Interviewer: The target is a galectin from Bacillales, with this sequence: MTVQIGSGFMGAEDILTSTENTEIVPPTDEKWINVKFSFYKFSFKNYQDCHIVVNGSRQFREAGQGFTSNEVDPKIYSFKIEEPGIQYIWSAAY

The starting minibinder has this sequence: LPEKFAFIPEETIRRLIELYREAMKGDNDAFNEAWDMAQKIVEGKLEPADMVDIFLFLRKEVKKQS

Computed backbone of the complex, before any changes:
């Protein structure tokens, strides 16, 4: 199942805390289990230093540095936080 | 609204709140407009990720009015 661009948006309701290898994309919410997401607008903020894996590419993010992608960038289909205990928030459009 | 956002005109904040209110009702165009506004607000003045703090504030403001 592929989600059509401009179908909606989702994100954290409040600041969340990661567990080891927290998977933000694809979302783990029960209603989205069989849905393949590609986010054309994605914004993420980490409140502590961490490593993220974005579409398979690992990168270090200083506290507050986060990660932002817009419609001219590659769509986000995979996004993970490696470390546990990282406070974060995110918002995205699909 | 956090102090780092004090430079944002009050009328802009009110517009964002209205857009986010409509977005929460399912208006995807309103959400995208709010996104683009927030992105422009932080561009060159703050970290790009700070736009997510704007969205957190907007969500809380809209929920207060529900």
């Amino acid at each position: 199942m592929t989600v059509q661009i401009g179908s909606g948006f989702m994100g954290a309701e409040d600041i969340l805390t990661s567990t080891e290898n927290t998977e933000i994309v694809p979302p783990t919410d029960e209603k989205w289990i069989n849905v393949k997401f590609s986010f054309y607008k994605f914004s993420f903020k980490n409140y502590q230093d961490c490593h993220i894996v974005v579409n398979g590419s690992r990168q270090f993010r200083e506290a507050g540095q986060g990660f932002t992608s817009n419609e001219v960038d590659p769509k986000i289909y995979s996004f993970k936080i490696e470390e546990p205990g990282i406070q974060y928030i995110w918002s995205a459009a699909y | 609204l956090p102090e780092k956002f004090a430079f944002i005109p009050e009328e802009t904040i009110r517009r964002l709140i209205e857009l986010y209110r409509e977005a929460m009702k399912g208006d995807n165009d309103a959400f995208n407009e709010a996104w683009d506004m927030a992105q422009k607000i932080v561009e060159g003045k703050l970290e790009p990720a700070d736009m997510v703090d704007i969205f957190l504030f907007l969500r809380k403001e809209v929920k207060k009015q529900s």

All structures and outcomes here are computed predictions, and none has been confirmed by experiment.

What does the binder substitution Trp35Asp, in helix 2, do in the first trial?

Designer: It ranks lower than the starting design, which remains the parent. The binder's tryptophan lies across the target's strand residues Lys41, Phe42, Ser43, Ser91 and Ala92. With aspartate, the model cannot place the binder reliably. A short, charged side chain is probably a poor replacement for a ring that covers so much surface.

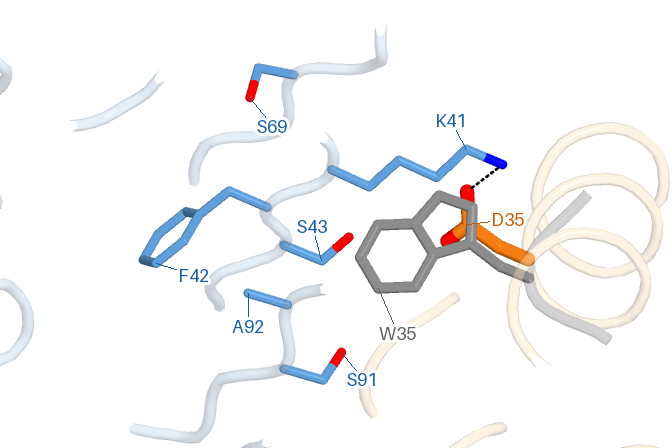
Trp35Asp is shown with the old side chain in gray, the new one in orange, and target residues including Lys41, Phe42 and Ser43 in blue. Dashes in these pictures mark polar contacts in a single prediction; the text counts only contacts that most of the models share.

Interviewer: How does Val52Ile, in helix 3, compare?

Designer: It ranks about level with the parent and is not kept. Valine touches the target's Ser43, Phe44, Ile89 and Trp90. Isoleucine trades Phe44 for Lys45 and Ser91, while the binder's Met51 and Phe55 lose their respective contacts with Ser43 and Ser91. The extra carbon seems to redistribute the packing without improving it.

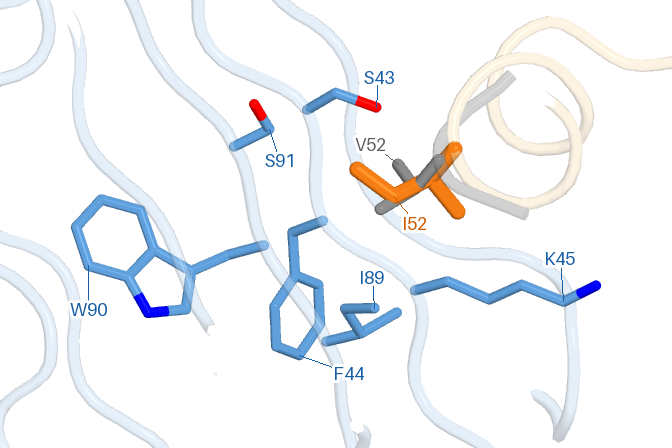
Val52Ile is shown among target residues including Ser43, Phe44, Ile89 and Trp90.

Interviewer: What about Ala23Tyr/Pro48His, in helices 1 and 3?

Designer: That pair is predicted to diminish binding sharply, so the parent stands. The binder's Ala23 rests against the target's Phe9, while Pro48 only grazes the target's Ser43 and Thr68. The variant has no dependable bound arrangement. Tyrosine may be too bulky beside Phe9, or replacing proline may disturb helix 3, but the two effects cannot be separated.

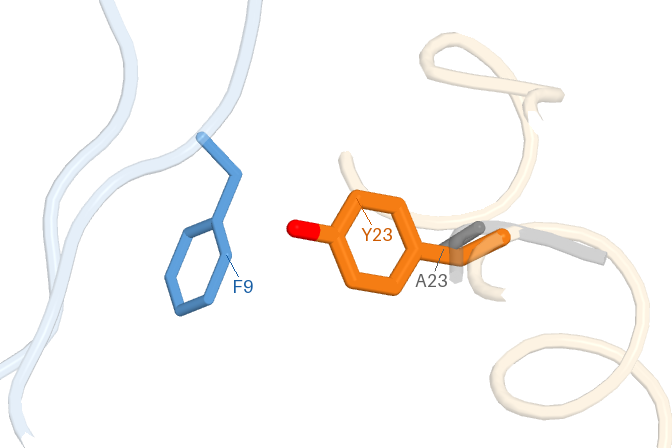
Ala23Tyr is shown beside the target's Phe9.

Interviewer: What happens with Val52Thr?

Designer: It ranks higher and becomes the parent. Threonine is about the size of valine and still meets the target's Ser43, Ile89 and Trp90, though no longer Phe44. It also forms a hydrogen bond to Ser43. Elsewhere, the binder's Met24 reaches the target's Phe9, and Leu56 reaches Glu13. The likely advantage is a hydroxyl partner for the serine with no added bulk.

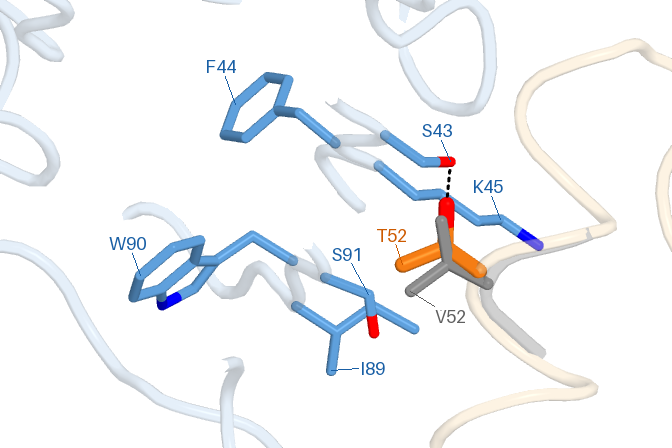
Val52Thr is shown with target residues including Ser43, Ile89 and Trp90.

Interviewer: How does Ala49Glu/Lys60Gly, both in helix 3, fare?

Designer: By the model, it is far less likely to bind, and it is dropped. In the parent, Ala49 nestles against the target's Lys45 and Gly66, and Lys60 forms a salt bridge with the target's Asp14. No convincing complex emerges for the variant. Glutamate may crowd a tight spot, while glycine removes the bridging charge and tends to loosen helices. Either could be responsible.

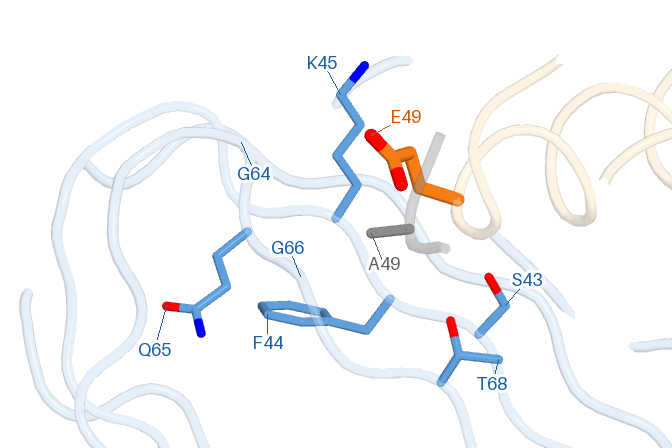
Ala49Glu is shown near target residues including Lys45, Gln65 and Gly66.

Interviewer: And Ala49Arg on its own?

Designer: It ranks far lower, so alanine stays. The binder's placement becomes uncertain, leaving no new contacts to interpret. I infer that the space by the target's Lys45 and Gly66 suits a methyl group much better than a long side chain. Arginine would also bring a positive charge toward that lysine.

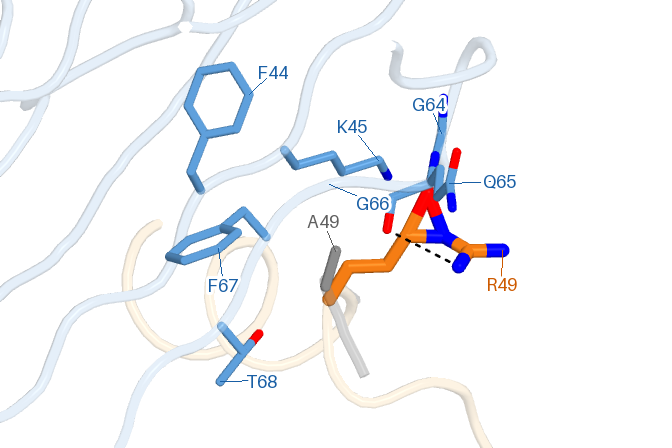
Ala49Arg is shown with target residues including Lys45, Gly66 and Phe67.

Interviewer: What does Trp35Phe do?

Designer: Predicted binding is essentially unchanged, and the parent keeps tryptophan. Phenylalanine still covers the target's Lys41, Phe42 and Ser43 but does not reach Ser91 or Ala92. The binder's Phe31 picks up Ala92, and its Asn32 settles against Tyr40 and Lys41 while losing a hydrogen bond to that lysine. The binder's Leu56 also parts from Glu13. A smaller aromatic ring appears sufficient when its neighbors compensate.

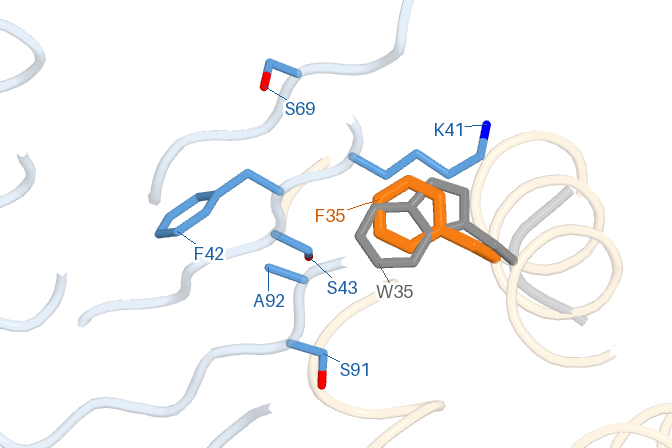
Trp35Phe is shown against target residues including Lys41, Phe42, Ser43 and Ala92.

Interviewer: What is the result of Arg59Tyr, in helix 3?

Designer: It is predicted to boost binding and is carried forward. Arginine forms a salt bridge with Glu13 in a target loop, whereas tyrosine lies against the same glutamate and makes a hydrogen bond to it. The binder also loses the Lys63 salt bridge to Glu13, the Met24 contact with Phe9 and the Met51 contact with Ser43. Given those losses, the contacts do not readily explain the gain.

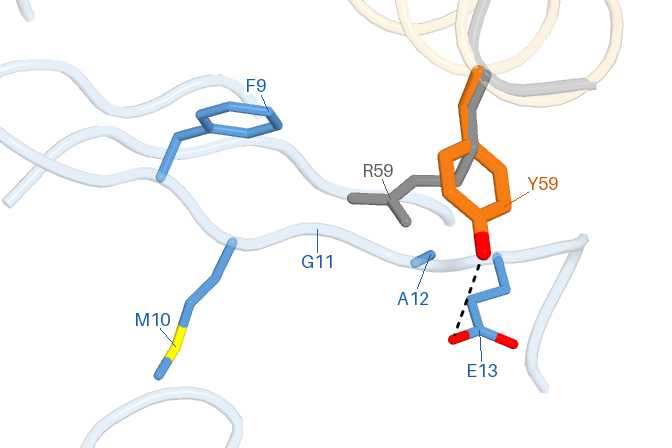
Arg59Tyr is shown beside the target segment from Phe9 to Glu13.

Interviewer: How does Trp35Asp behave in this parent?

Designer: The variant is predicted to bind much more weakly and is discarded. Aspartate touches the target's Lys41 and forms a salt bridge with it, but tryptophan's contacts with Phe42, Ser43, Ser91 and Ala92 vanish. The binder's Met24 regains Phe9, while its Ala49 loses Gly66. An exposed charge pair apparently cannot make up for the surface an aromatic ring buries.

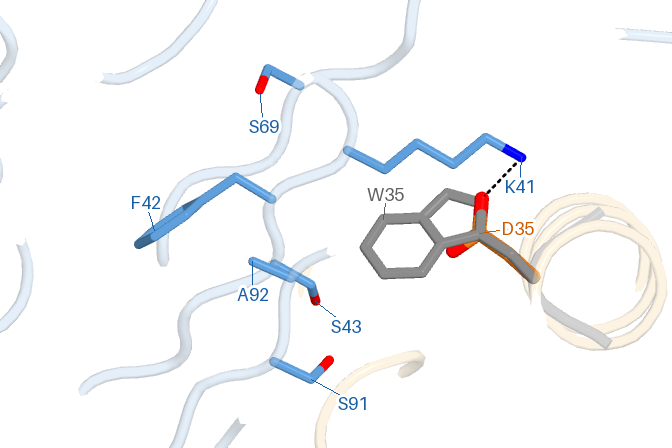
Trp35Asp is shown with target residues including Lys41, Ser43 and Ser91.

Interviewer: What about Asp53Gln, in helix 3?

Designer: The ranking hardly moves, and the parent is retained. Aspartate forms a salt bridge with the target's Lys45 and a hydrogen bond with Tyr47. Neutral glutamine gives up both, but makes a hydrogen bond to Lys45 and extends to the target's Ile89. The added reach may offset the lost interactions.

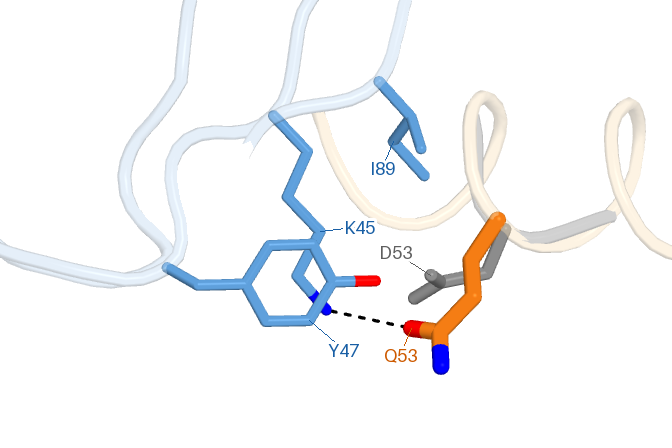
Asp53Gln is shown with the target's Lys45, Tyr47 and Ile89.

Interviewer: Where does Asp50Gln/Leu56Asp, in the same helix, rank?

Designer: Far lower, so neither substitution is kept. The parent's Asp50 pairs with the target's Lys45, and its Leu56 leans on the target's Glu13 and Asp14. The model finds no trustworthy fit for the variant. Glutamine removes a favorable charge, and aspartate would put a negative one beside two acidic residues. Both are plausible costs, and this trial isolates neither.

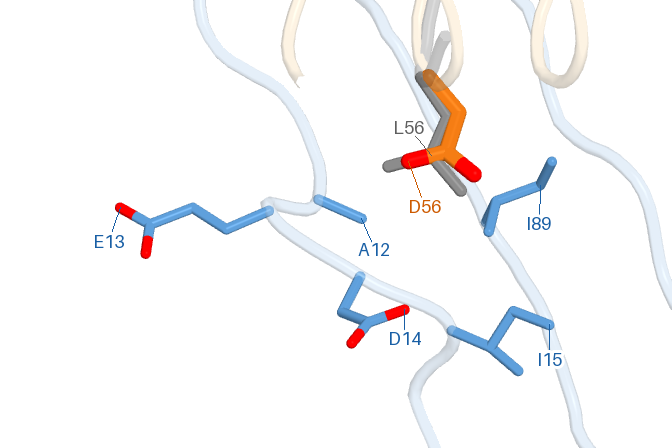
Leu56Asp is shown with the variant laid onto the parent's pose, near target residues including Glu13, Asp14 and Ile15.

Interviewer: What does Ala49Ile do?

Designer: It makes the design much less likely to bind, by the model, and alanine again stays. Where alanine fits against the target's Lys45 and Gly66, isoleucine yields no reliable complex. Since an uncharged side chain fares as poorly as arginine, limited room is a simpler explanation than charge.

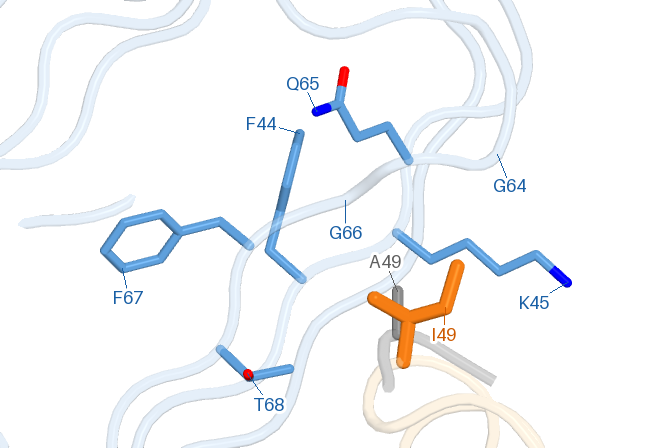
Ala49Ile is shown among target residues including Lys45, Gly66 and Thr68.

Interviewer: How does Asp53Glu/Phe55Met, both in helix 3, compare?

Designer: This variant is predicted to bind more tightly and becomes the parent. Glutamate preserves aspartate's salt bridge to the target's Lys45 and hydrogen bond to Tyr47, and also reaches Ile89. Methionine touches the target's Ser91, as phenylalanine does. The binder's Phe31, Asn32 and Met51 gain contacts with Ala92, Lys41 and Ser43, respectively. Glutamate may combine glutamine's reach with aspartate's charge, but the credit belongs to the pair of substitutions.

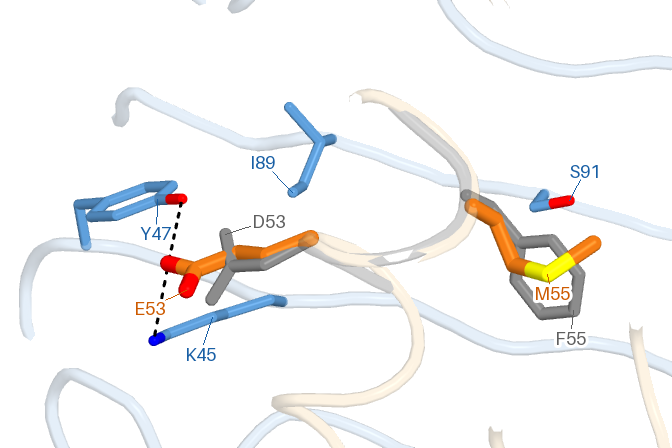
Asp53Glu/Phe55Met is shown with the target's Lys45, Tyr47, Ile89 and Ser91.

Interviewer: And Asn28Ile/Trp35Phe, in helix 2?

Designer: It ranks higher, and both substitutions are carried forward. Asparagine only brushes the target's Ser7 and Gly8, whereas isoleucine lies against Gly6, Gly8 and Phe9. Phenylalanine again keeps the target's Lys41, Phe42 and Ser43 while giving up Ser91 and Ala92. The binder's Asn32 gains packing with Tyr40 but loses its hydrogen bond to Lys41, its Thr52 meets Phe44, and its Asp36 comes near the similarly charged Glu71. Trp35Phe alone makes little difference in an earlier parent, which suggests that isoleucine's nonpolar contacts help, though Asn28Ile is not tested separately.

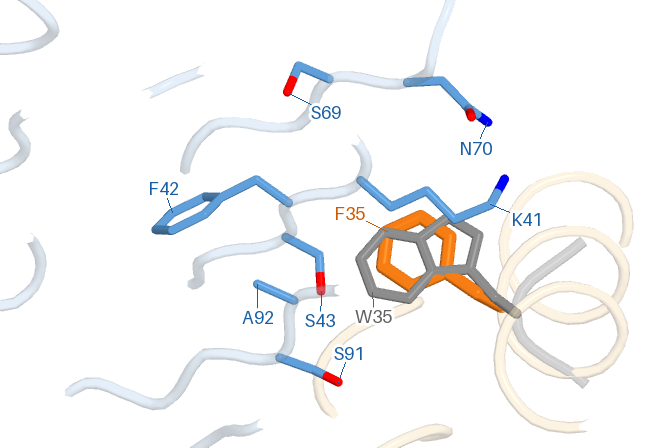
Trp35Phe is shown beside target residues including Lys41, Phe42, Ser43 and Asn70.

Interviewer: What happens with Thr52His?

Designer: It is predicted to diminish binding greatly, so threonine remains. In this parent, threonine is tucked among the target's Ser43, Phe44, Ile89 and Trp90, with hydrogen bonds to Ser43 and the Phe44 backbone. With histidine, the model has no firm placement for the binder. The site tolerates valine and isoleucine, so the wider, rigid ring probably does not fit.

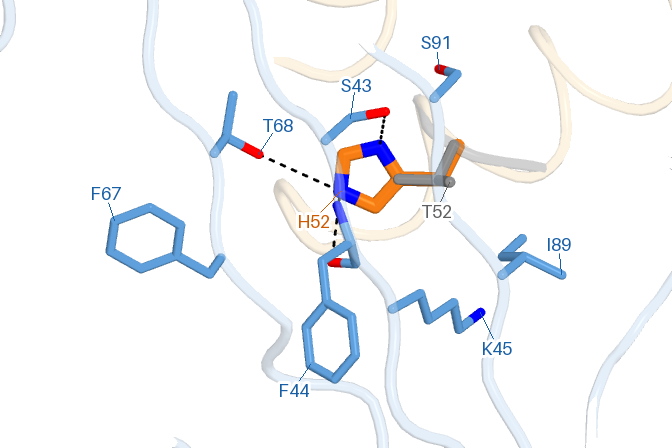
Thr52His is shown among target residues including Ser43, Phe44 and Ile89.

Interviewer: What does the reversal Tyr59Arg do?

Designer: It ranks about the same, and the parent keeps tyrosine. Both side chains touch the target's Glu13, with arginine replacing the hydrogen bond by a salt bridge. The binder's Lys63 regains its own bridge to Glu13, and its Met24 returns to Phe9. Tyrosine's earlier advantage therefore seems to depend on the rest of the design.

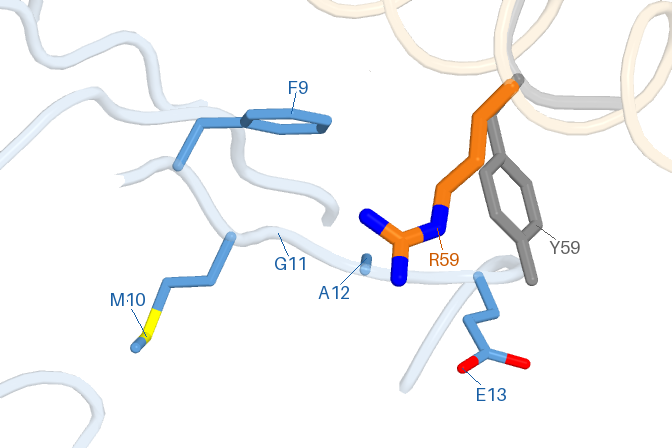
Tyr59Arg is shown with target residues including Phe9, Ala12 and Glu13.

Interviewer: Which design comes out best overall?

Designer: The one carrying Asn28Ile/Trp35Phe/Val52Thr/Asp53Glu/Phe55Met/Arg59Tyr. It ranks far higher than the starting design, and its interface is predicted with confidence. Its sequence is: LPEKFAFIPEETIRRLIELYREAMKGDIDAFNEAFDMAQKIVEGKLEPADMTEIMLFLYKEVKKQS

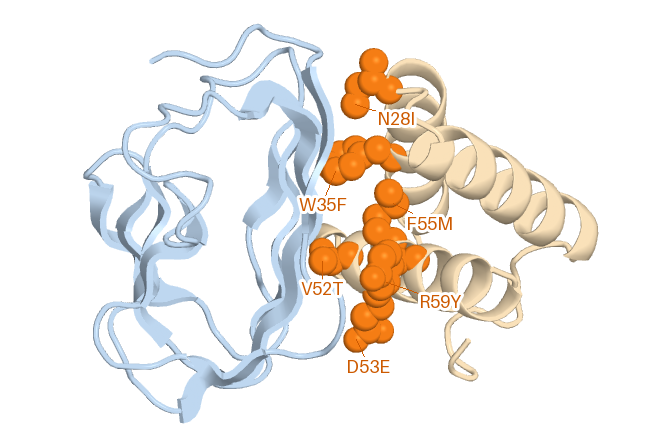
The whole final complex is shown with the target in pale blue, the binder in pale orange, and side chains that differ from the start as orange spheres.

Interviewer: So what does this target want from a binder?

Designer: The predictions favor helices 2 and 3 fitting closely against the target's strands. Binder position 35 calls for an aromatic ring, tryptophan or phenylalanine, over the target's Lys41, Phe42 and Ser43. Position 52 does best with threonine, which is compact and can hydrogen-bond to Ser43, and position 49 with a small alanine beside Lys45 and Gly66.

Around that core, the favored design matches charges: the binder's Asp36 meets the target's Lys41, Asp50 and Glu53 meet Lys45, and Lys60 meets Asp14. Either tyrosine or arginine at position 59 can engage the target's Glu13. A nonpolar Ile28 near the target's Phe9 also looks useful, although it, like Glu53 and Met55, is supported only as part of a pair.

The predictions disfavor aspartate at position 35, bulk at 49 and histidine at 52. Less certainly, because the evidence comes from paired substitutions, they also argue against a large ring at 23, an acid at 56, and removing the salt bridges at 50 and 60.